The target was a ferroxidase from Komagataella.

Target sequence: MLTQLLSRHIKRRNLSNRANIIYRHYSIGSTTDGRIISQEIKDLPLGKYHHAADSTLENMTEDLERFFENNSLDTCDVEYTSGILSLQIPKLGDYVINKQPPNKQIWLSSPLSGPKRFDYYRGLWIDSRTIDSAGQITNVLENTLHDLLAKEVSKGTGLPFQFNK

Starting binder sequence: MKTLEEKLAQFFEDLAEAAEEEGEALAQNNREFIEELEEARRIAESGEREYGESLAELAVRRYLRKLRKHLYKFLKKVEKAEEKLEA

Here is the predicted structure of the unmutated complex.
Amino acid sequence: MLTQLLSRHIKRRNLSNRANIIYRHYSIGSTTDGRIISQEIKDLPLGKYHHAADSTLENMTEDLERFFENNSLDTCDVEYTSGILSLQIPKLGDYVINKQPPNKQIWLSSPLSGPKRFDYYRGLWIDSRTIDSAGQITNVLENTLHDLLAKEVSKGTGLPFQFNK
Amino acid sequence: MKTLEEKLAQFFEDLAEAAEEEGEALAQNNREFIEELEEARRIAESGEREYGESLAELAVRRYLRKLRKHLYKFLKKVEKAEEKLEA
């Protein structure tokens, strides 16, 4: 049993690959009915929200840990516990990324770009301000949690960083 | 810290501290993993099998991630203690 679970874990890149695949395939401006998008966000079951948020934050933590280790960035640190991702980059300060179940969101406190809120849509965590007053989404790929954090981590460390292996 | 005896004493004190810190983190990781697996099993047995299995897979991922992180931290602390001994 444990050997089989470890085998699945070693070959388990599908959650990270799924997020990367969806991110790479999701085109800007393909959705024209903001009401449908808003309703899909509102209709997300709470259990699916928790699973998506936890999977996302766990994957982000792992990618950041490996990045810091592979580049000997010993003064940087990341931890994910109890729905809160804490990220320390000395040149920038402290990040807090937390689940917000009442809104089915992930909230970011960035020392560089300030507070941000993200909604889950089709495998992506999208900046809630990219959803206009009619509920339409624009520039999805430029306004995701992953893209924002990857750019800021790259800036703060001086090394190229992307989420995904 | 001039004498070999004093350098060795400091080295083993540093190792003991590292083992205590990272060993407790590993023990806590084990306890959390057991609790998470038991919860996933209860959910699967309650009729939500697919959800319970996905929670178990997440628990395994978290366990292995934390295991690797604390082993890495311990090795880095051993390396620092070795550097002090050789200085």

All structures and binding effects described here were computed, and none was measured.

When Arg61Lys and Leu75Thr were made together, the binder was predicted to bind better. At position 61, in its second helix, arginine had packed against target His9 and hydrogen-bonded to Asn59, but lay near the like charge of target Arg12. Lysine instead formed a salt bridge with target Glu62. Binder position 75 made no lasting contact before or after. Exchanging repulsion for attraction may explain the gain, although neither edit was tested alone. This variant became the current lead.

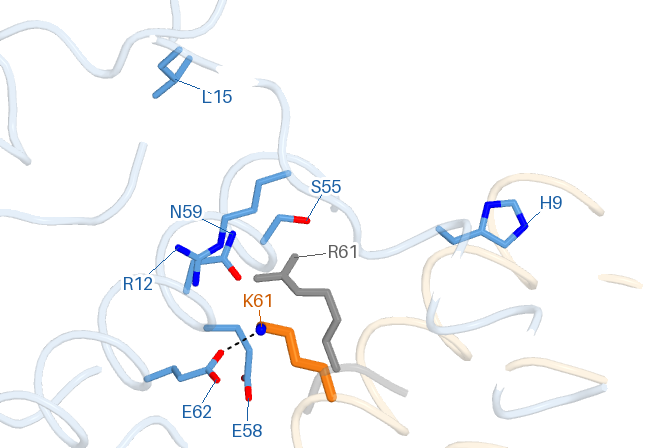
Arg61Lys near target His9, Arg12, Asn59 and Glu62, with the old side chain in gray, the new one in orange and target residues in blue. Only one of the repeated predictions is pictured each time, with dashes for its possible hydrogen bonds; the text goes by what most predictions agree on, which may be fewer bonds.

Our calculations indicated that Glu57Leu with Leu58Asn disfavored complex formation, and the pair was dropped. Binder Leu58 had rested against target Asp54, Ser55 and Glu58, whereas asparagine only grazed target His51 and Ser55. Binder position 57 lost a marginal contact with target Leu5. A new salt bridge from binder Lys73 to target Asp77 apparently could not offset the lost nonpolar packing.

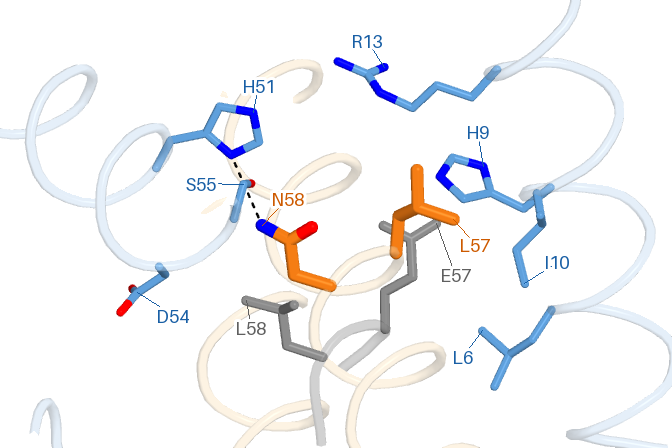
Leu58Asn and Glu57Leu, with target His9, His51, Asp54 and Ser55.

For Tyr51Thr with Glu53Asp, predicted binding held roughly steady, and the current lead was retained. Binder Tyr51 had only brushed target Gly47, and neither threonine nor either acid at position 53 engaged the target consistently. The binder shifted and its Lys61 gained a hydrogen bond to target Asn59, but the edited sites seemingly had little to lose.

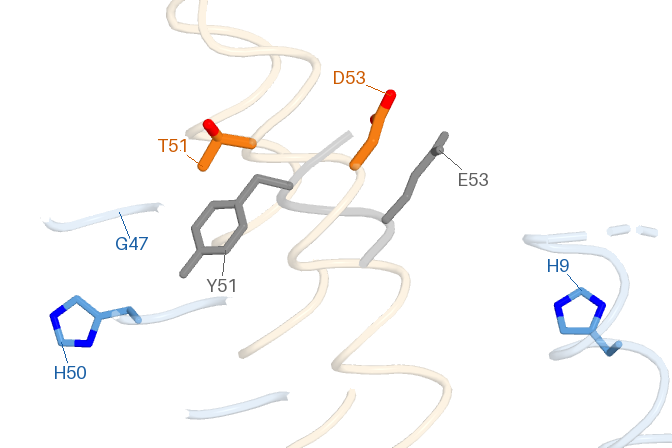
Tyr51Thr and Glu53Asp, with target His9, Gly47 and His50.

In this binder, Glu22Tyr, Tyr51Leu and Leu64Lys together boosted predicted binding. Leu51 packed against target Gly47 and His51, where tyrosine had made only glancing contact, and binder Leu55 now also met target His51. Binder positions 22, in the first helix, and 64 remained without stable contacts. A closer nonpolar fit against this target helix was the likeliest explanation, though it was not isolated. All three edits entered the current lead.

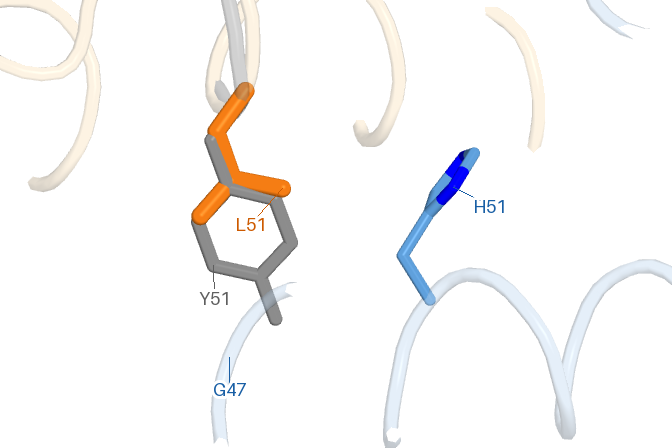
Tyr51Leu beside target Gly47 and His51, with the old binder superimposed on the new pose.

The Ser54Val and Tyr72Arg variant showed much poorer predicted binding and was discarded. Binder Ser54 had lain against target His51, and binder Tyr72 against target Glu69. Branched valine might have crowded the histidine, and arginine removed an aromatic packing surface, but no reliable complex emerged in which to examine either possibility.

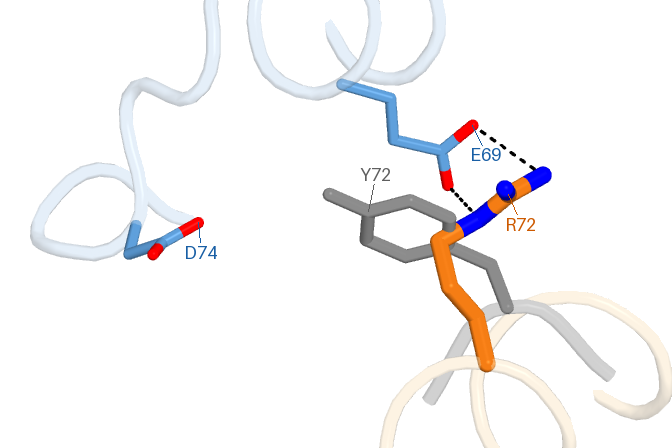
Tyr72Arg, with target Glu69 and Asp74.

Next to the current lead, the Lys61His and Arg68Asn variant was predicted to bind far worse and was set aside. Binder Lys61 had paired with target Glu62, while binder Arg68 had bridged target Glu65 and Glu69, despite the nearby positive charges of target Lys165 and Arg66, respectively. The new complex could not be modelled with confidence. Shorter, largely uncharged side chains presumably served this acidic helix poorly.

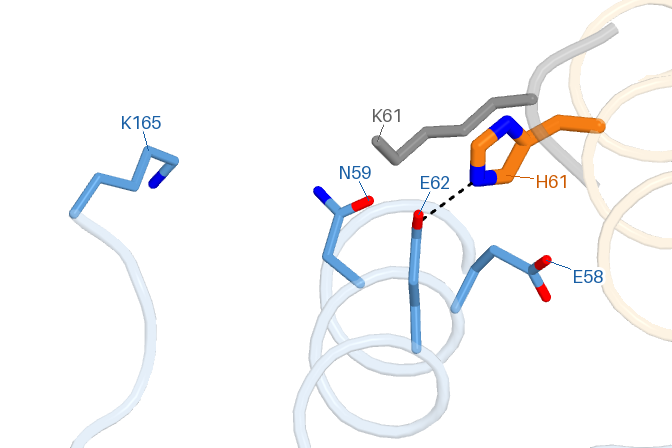
Lys61His, with target Glu58, Asn59, Glu62 and Lys165.

With Lys61Arg and Tyr72Arg introduced, the binder was expected to bind worse, so the current lead stood. Arg61 kept the salt bridge to target Glu62 and hydrogen-bonded to Asn59, while Arg72 added a salt bridge to target Glu69. However, the binder moved, and its Arg68 lost both the bridge to target Glu65 and the packing against Arg66. The new charge pair may thus have come at the expense of an established one.

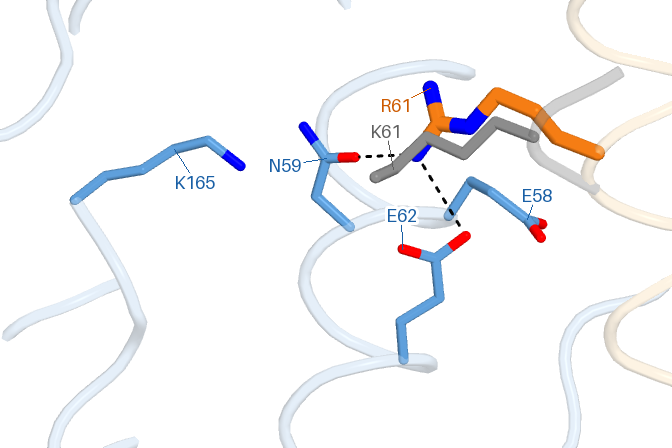
Lys61Arg, with target Glu58, Asn59, Glu62 and Lys165.

The calculations indicated that Glu53Asp with Lys69Arg favored complex formation. Binder Lys69 had formed salt bridges with target Glu65 and Asp77 and a hydrogen bond to the backbone of Val78. In a shifted pose, arginine gave up that hydrogen bond but kept the bridges and also reached target Glu69, as suits a broad guanidinium group among clustered carboxylates. Binder Asp53 made no persistent contact, so the arginine was the more probable contributor. Both edits were carried into the current lead.

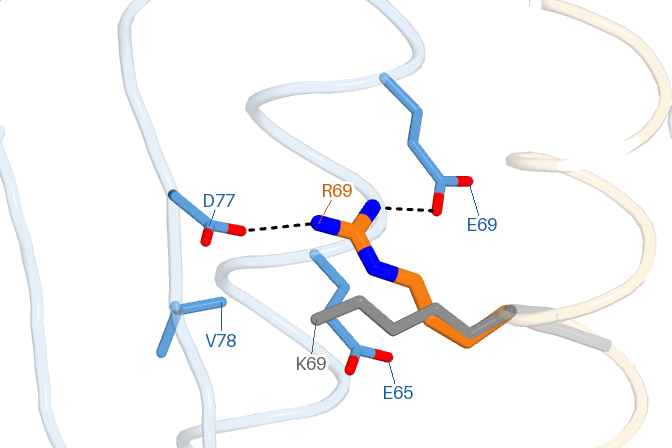
Lys69Arg among target Glu65, Glu69, Asp77 and Val78, with the old binder overlaid on the new pose.

After Arg65Lys and Glu82Asp, computed binding deteriorated sharply, and neither edit was kept. Binder Arg65 had packed along target Glu58, Thr61, Glu62 and Glu65, forming salt bridges with Glu58 and Glu65, whereas binder Glu82 had no regular partner. The variant gave no trustworthy pose. Lysine preserved the charge, which suggested that arginine's reach and flat, hydrogen-bonding end group mattered here.

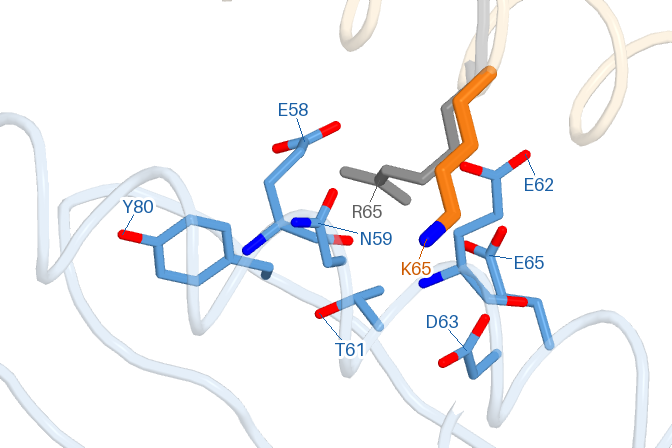
Arg65Lys near target Glu58, Thr61, Glu62 and Glu65, with the variant placed on the earlier design's pose.

In this background, Arg62His with Arg68Tyr greatly reduced predicted binding and was rejected. His62 still lay against target Glu58 but lacked arginine's salt bridge, and Tyr68 lost the links to target Glu65 and Glu69 without finding others. The binder shifted, its Lys66 now hydrogen-bonding to target Thr81 and its Lys73 pairing with target Asp77, but these gains seemed a poor substitute.

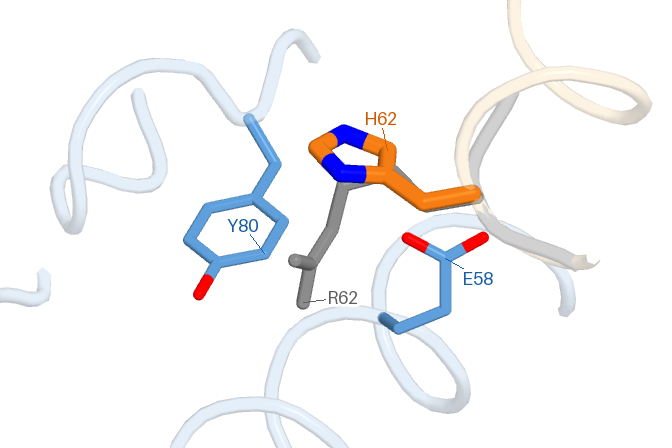
Arg62His, with target Glu58 and Tyr80 and the old binder superimposed on the new pose.

The Lys61Arg, Arg69Lys and Thr75Leu variant, which restored three starting residues, showed markedly poorer predicted binding and was not pursued. Binder position 61 hydrogen-bonded to target Asn59 with either side chain, and position 75 remained free of steady contacts. Binder Lys69 lost the bridge to target Glu69 but regained the Val78 backbone, while binder Lys76 paired with Asp74 in a target loop. These modest changes did not explain so large a decline.

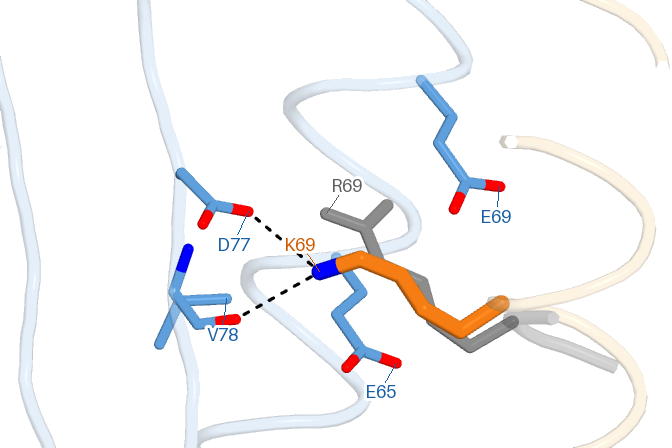
Arg69Lys, with target Glu65, Glu69, Asp77 and Val78.

Relative to the current lead, the Lys61His, Arg68Tyr and Thr75Ile variant was modelled as binding far worse and was abandoned. In a displaced pose, His61 packed against target Glu58 and hydrogen-bonded to Glu62 in place of Asn59. Neither Tyr68 nor Ile75 held a target contact. Losing the salt bridges of binder Arg68 was again a plausible cause.

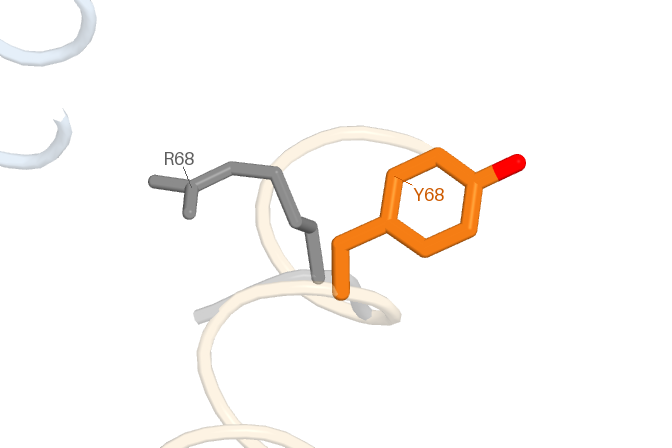
Arg68Tyr, with the old binder overlaid on the new pose and no target residue near enough to be drawn.

When Arg68Ile and Arg69Lys were combined, the binder was predicted to bind much worse, leaving the current lead in place. Both arginines had engaged target Glu65 and Glu69, with Arg69 also reaching target Asp77. No dependable structure was obtained, but isoleucine cannot form salt bridges, and lysine at position 69 had not reached target Glu69 in earlier models.

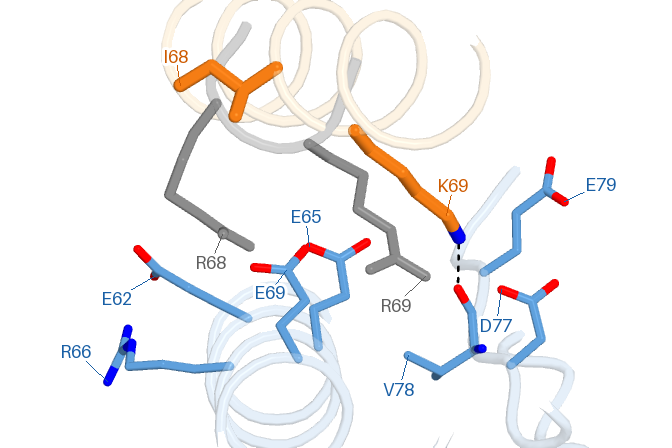
Arg69Lys and Arg68Ile, with target Glu65, Arg66, Glu69 and Asp77.

Our calculations indicated that Arg62Asn with Arg68Tyr strongly disfavored complex formation, and both were discarded. The binder's placement was uncertain, so new contacts could not be assigned. Neutral replacements for the arginines that had paired with target Glu58, Glu65 and Glu69 probably weakened the attraction along the acidic helix.

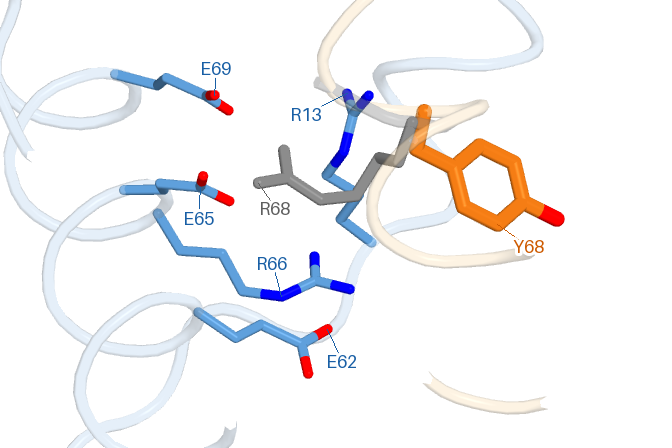
Arg68Tyr near target Glu65, Arg66 and Glu69, with the variant placed on the earlier design's pose.

With Leu55Glu and Leu71Met, predicted binding stayed about level, and the current lead was kept. Glu55 preserved leucine's packing against target His51 and added a hydrogen bond, while binder Leu58 also met that histidine as the pose adjusted. Binder position 71 had no stable partner either way. The cost of desolvating a carboxylate may have cancelled the benefit of the new bond.

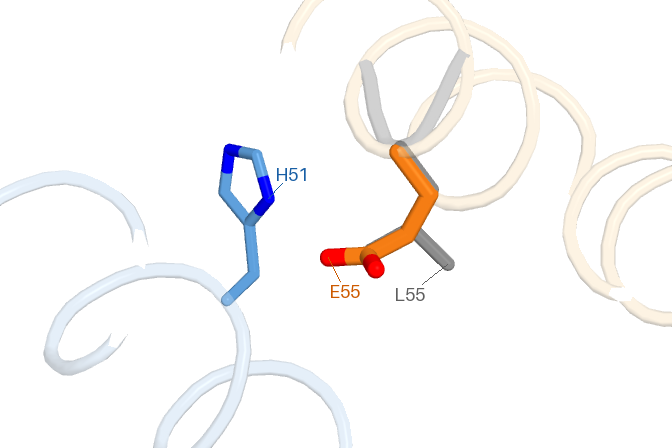
Leu55Glu beside target His51, with the old binder superimposed on the new pose.

In this binder, Leu51Tyr with Tyr72Arg substantially reduced predicted binding and was not adopted. Tyr51 still packed against target His51 but exchanged packing on Gly47 for a hydrogen bond to its backbone. Arg72 likewise traded packing on target Glu69 for a salt bridge. Although further hydrogen bonds appeared, binder Arg69 lost its hold on target Glu65, and binder Arg68 no longer rested on target Arg66. As before, arginine at position 72 coincided with the loosening of neighbouring contacts, which may have outweighed the additions.

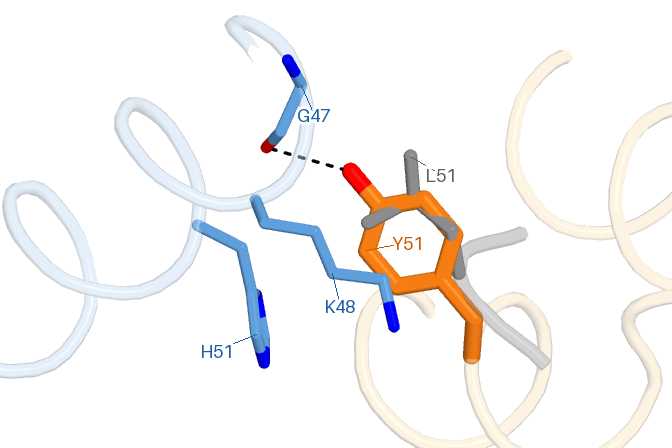
Leu51Tyr, with target Gly47, Lys48 and His51.

The Leu51Phe, Arg69Tyr and Lys73Leu variant showed far poorer predicted binding and was also rejected. It placed a bulkier ring at the site facing target Gly47 and His51, and removed the charge that had linked target Glu65, Glu69 and Asp77. Binder Lys73 had only skimmed target Asp77. Without a credible pose, the loss of binder Arg69 was a likely but unproven cause.

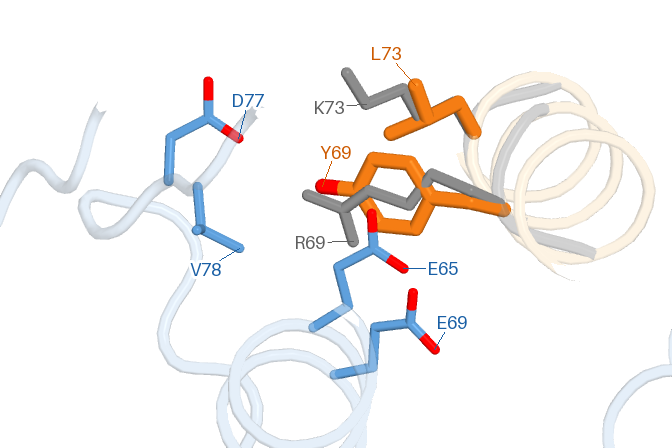
Arg69Tyr and Lys73Leu near target Glu65, Glu69, Asp77 and Val78, with the variant placed on the earlier design's pose.

The best design overall was therefore the current lead, carrying Glu22Tyr, Tyr51Leu, Glu53Asp, Arg61Lys, Leu64Lys, Lys69Arg and Leu75Thr. It was predicted to bind far better than the starting design, through a confidently modelled interface.

Final binder sequence: MKTLEEKLAQFFEDLAEAAEEYGEALAQNNREFIEELEEARRIAESGERELGDSLAELAVKRYKRKLRRHLYKFTKKVEKAEEKLEA

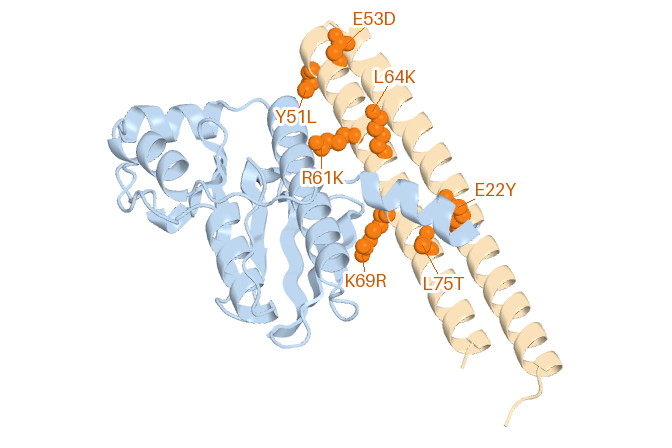
The whole final complex, with the target in pale blue, the binder in pale orange and side chains that differ from the start as orange spheres.

Taken together, the predictions favored a binder whose second helix offered close packing at one end and positive charge further along. Binder Leu51, Ser54 and Leu55 surrounded target His51, with Leu51 also covering Gly47, and binder Leu58 lay against target Asp54, Ser55 and Glu58. Leucine was preferred at positions 51 and 58, while position 55 tolerated glutamate. Beyond these, the models favored binder Lys61 near target Asn59 and Glu62, arginines at 62, 65, 68 and 69 facing target Glu58, Glu65, Glu69 and Asp77, and binder Tyr72 against target Glu69. Because edits always came in groups, each preference remained an inference. The changes to avoid, by these predictions, were neutral residues at the arginine positions, lysine at 65 or 69, asparagine at 58 and arginine at 72, even where it added a salt bridge.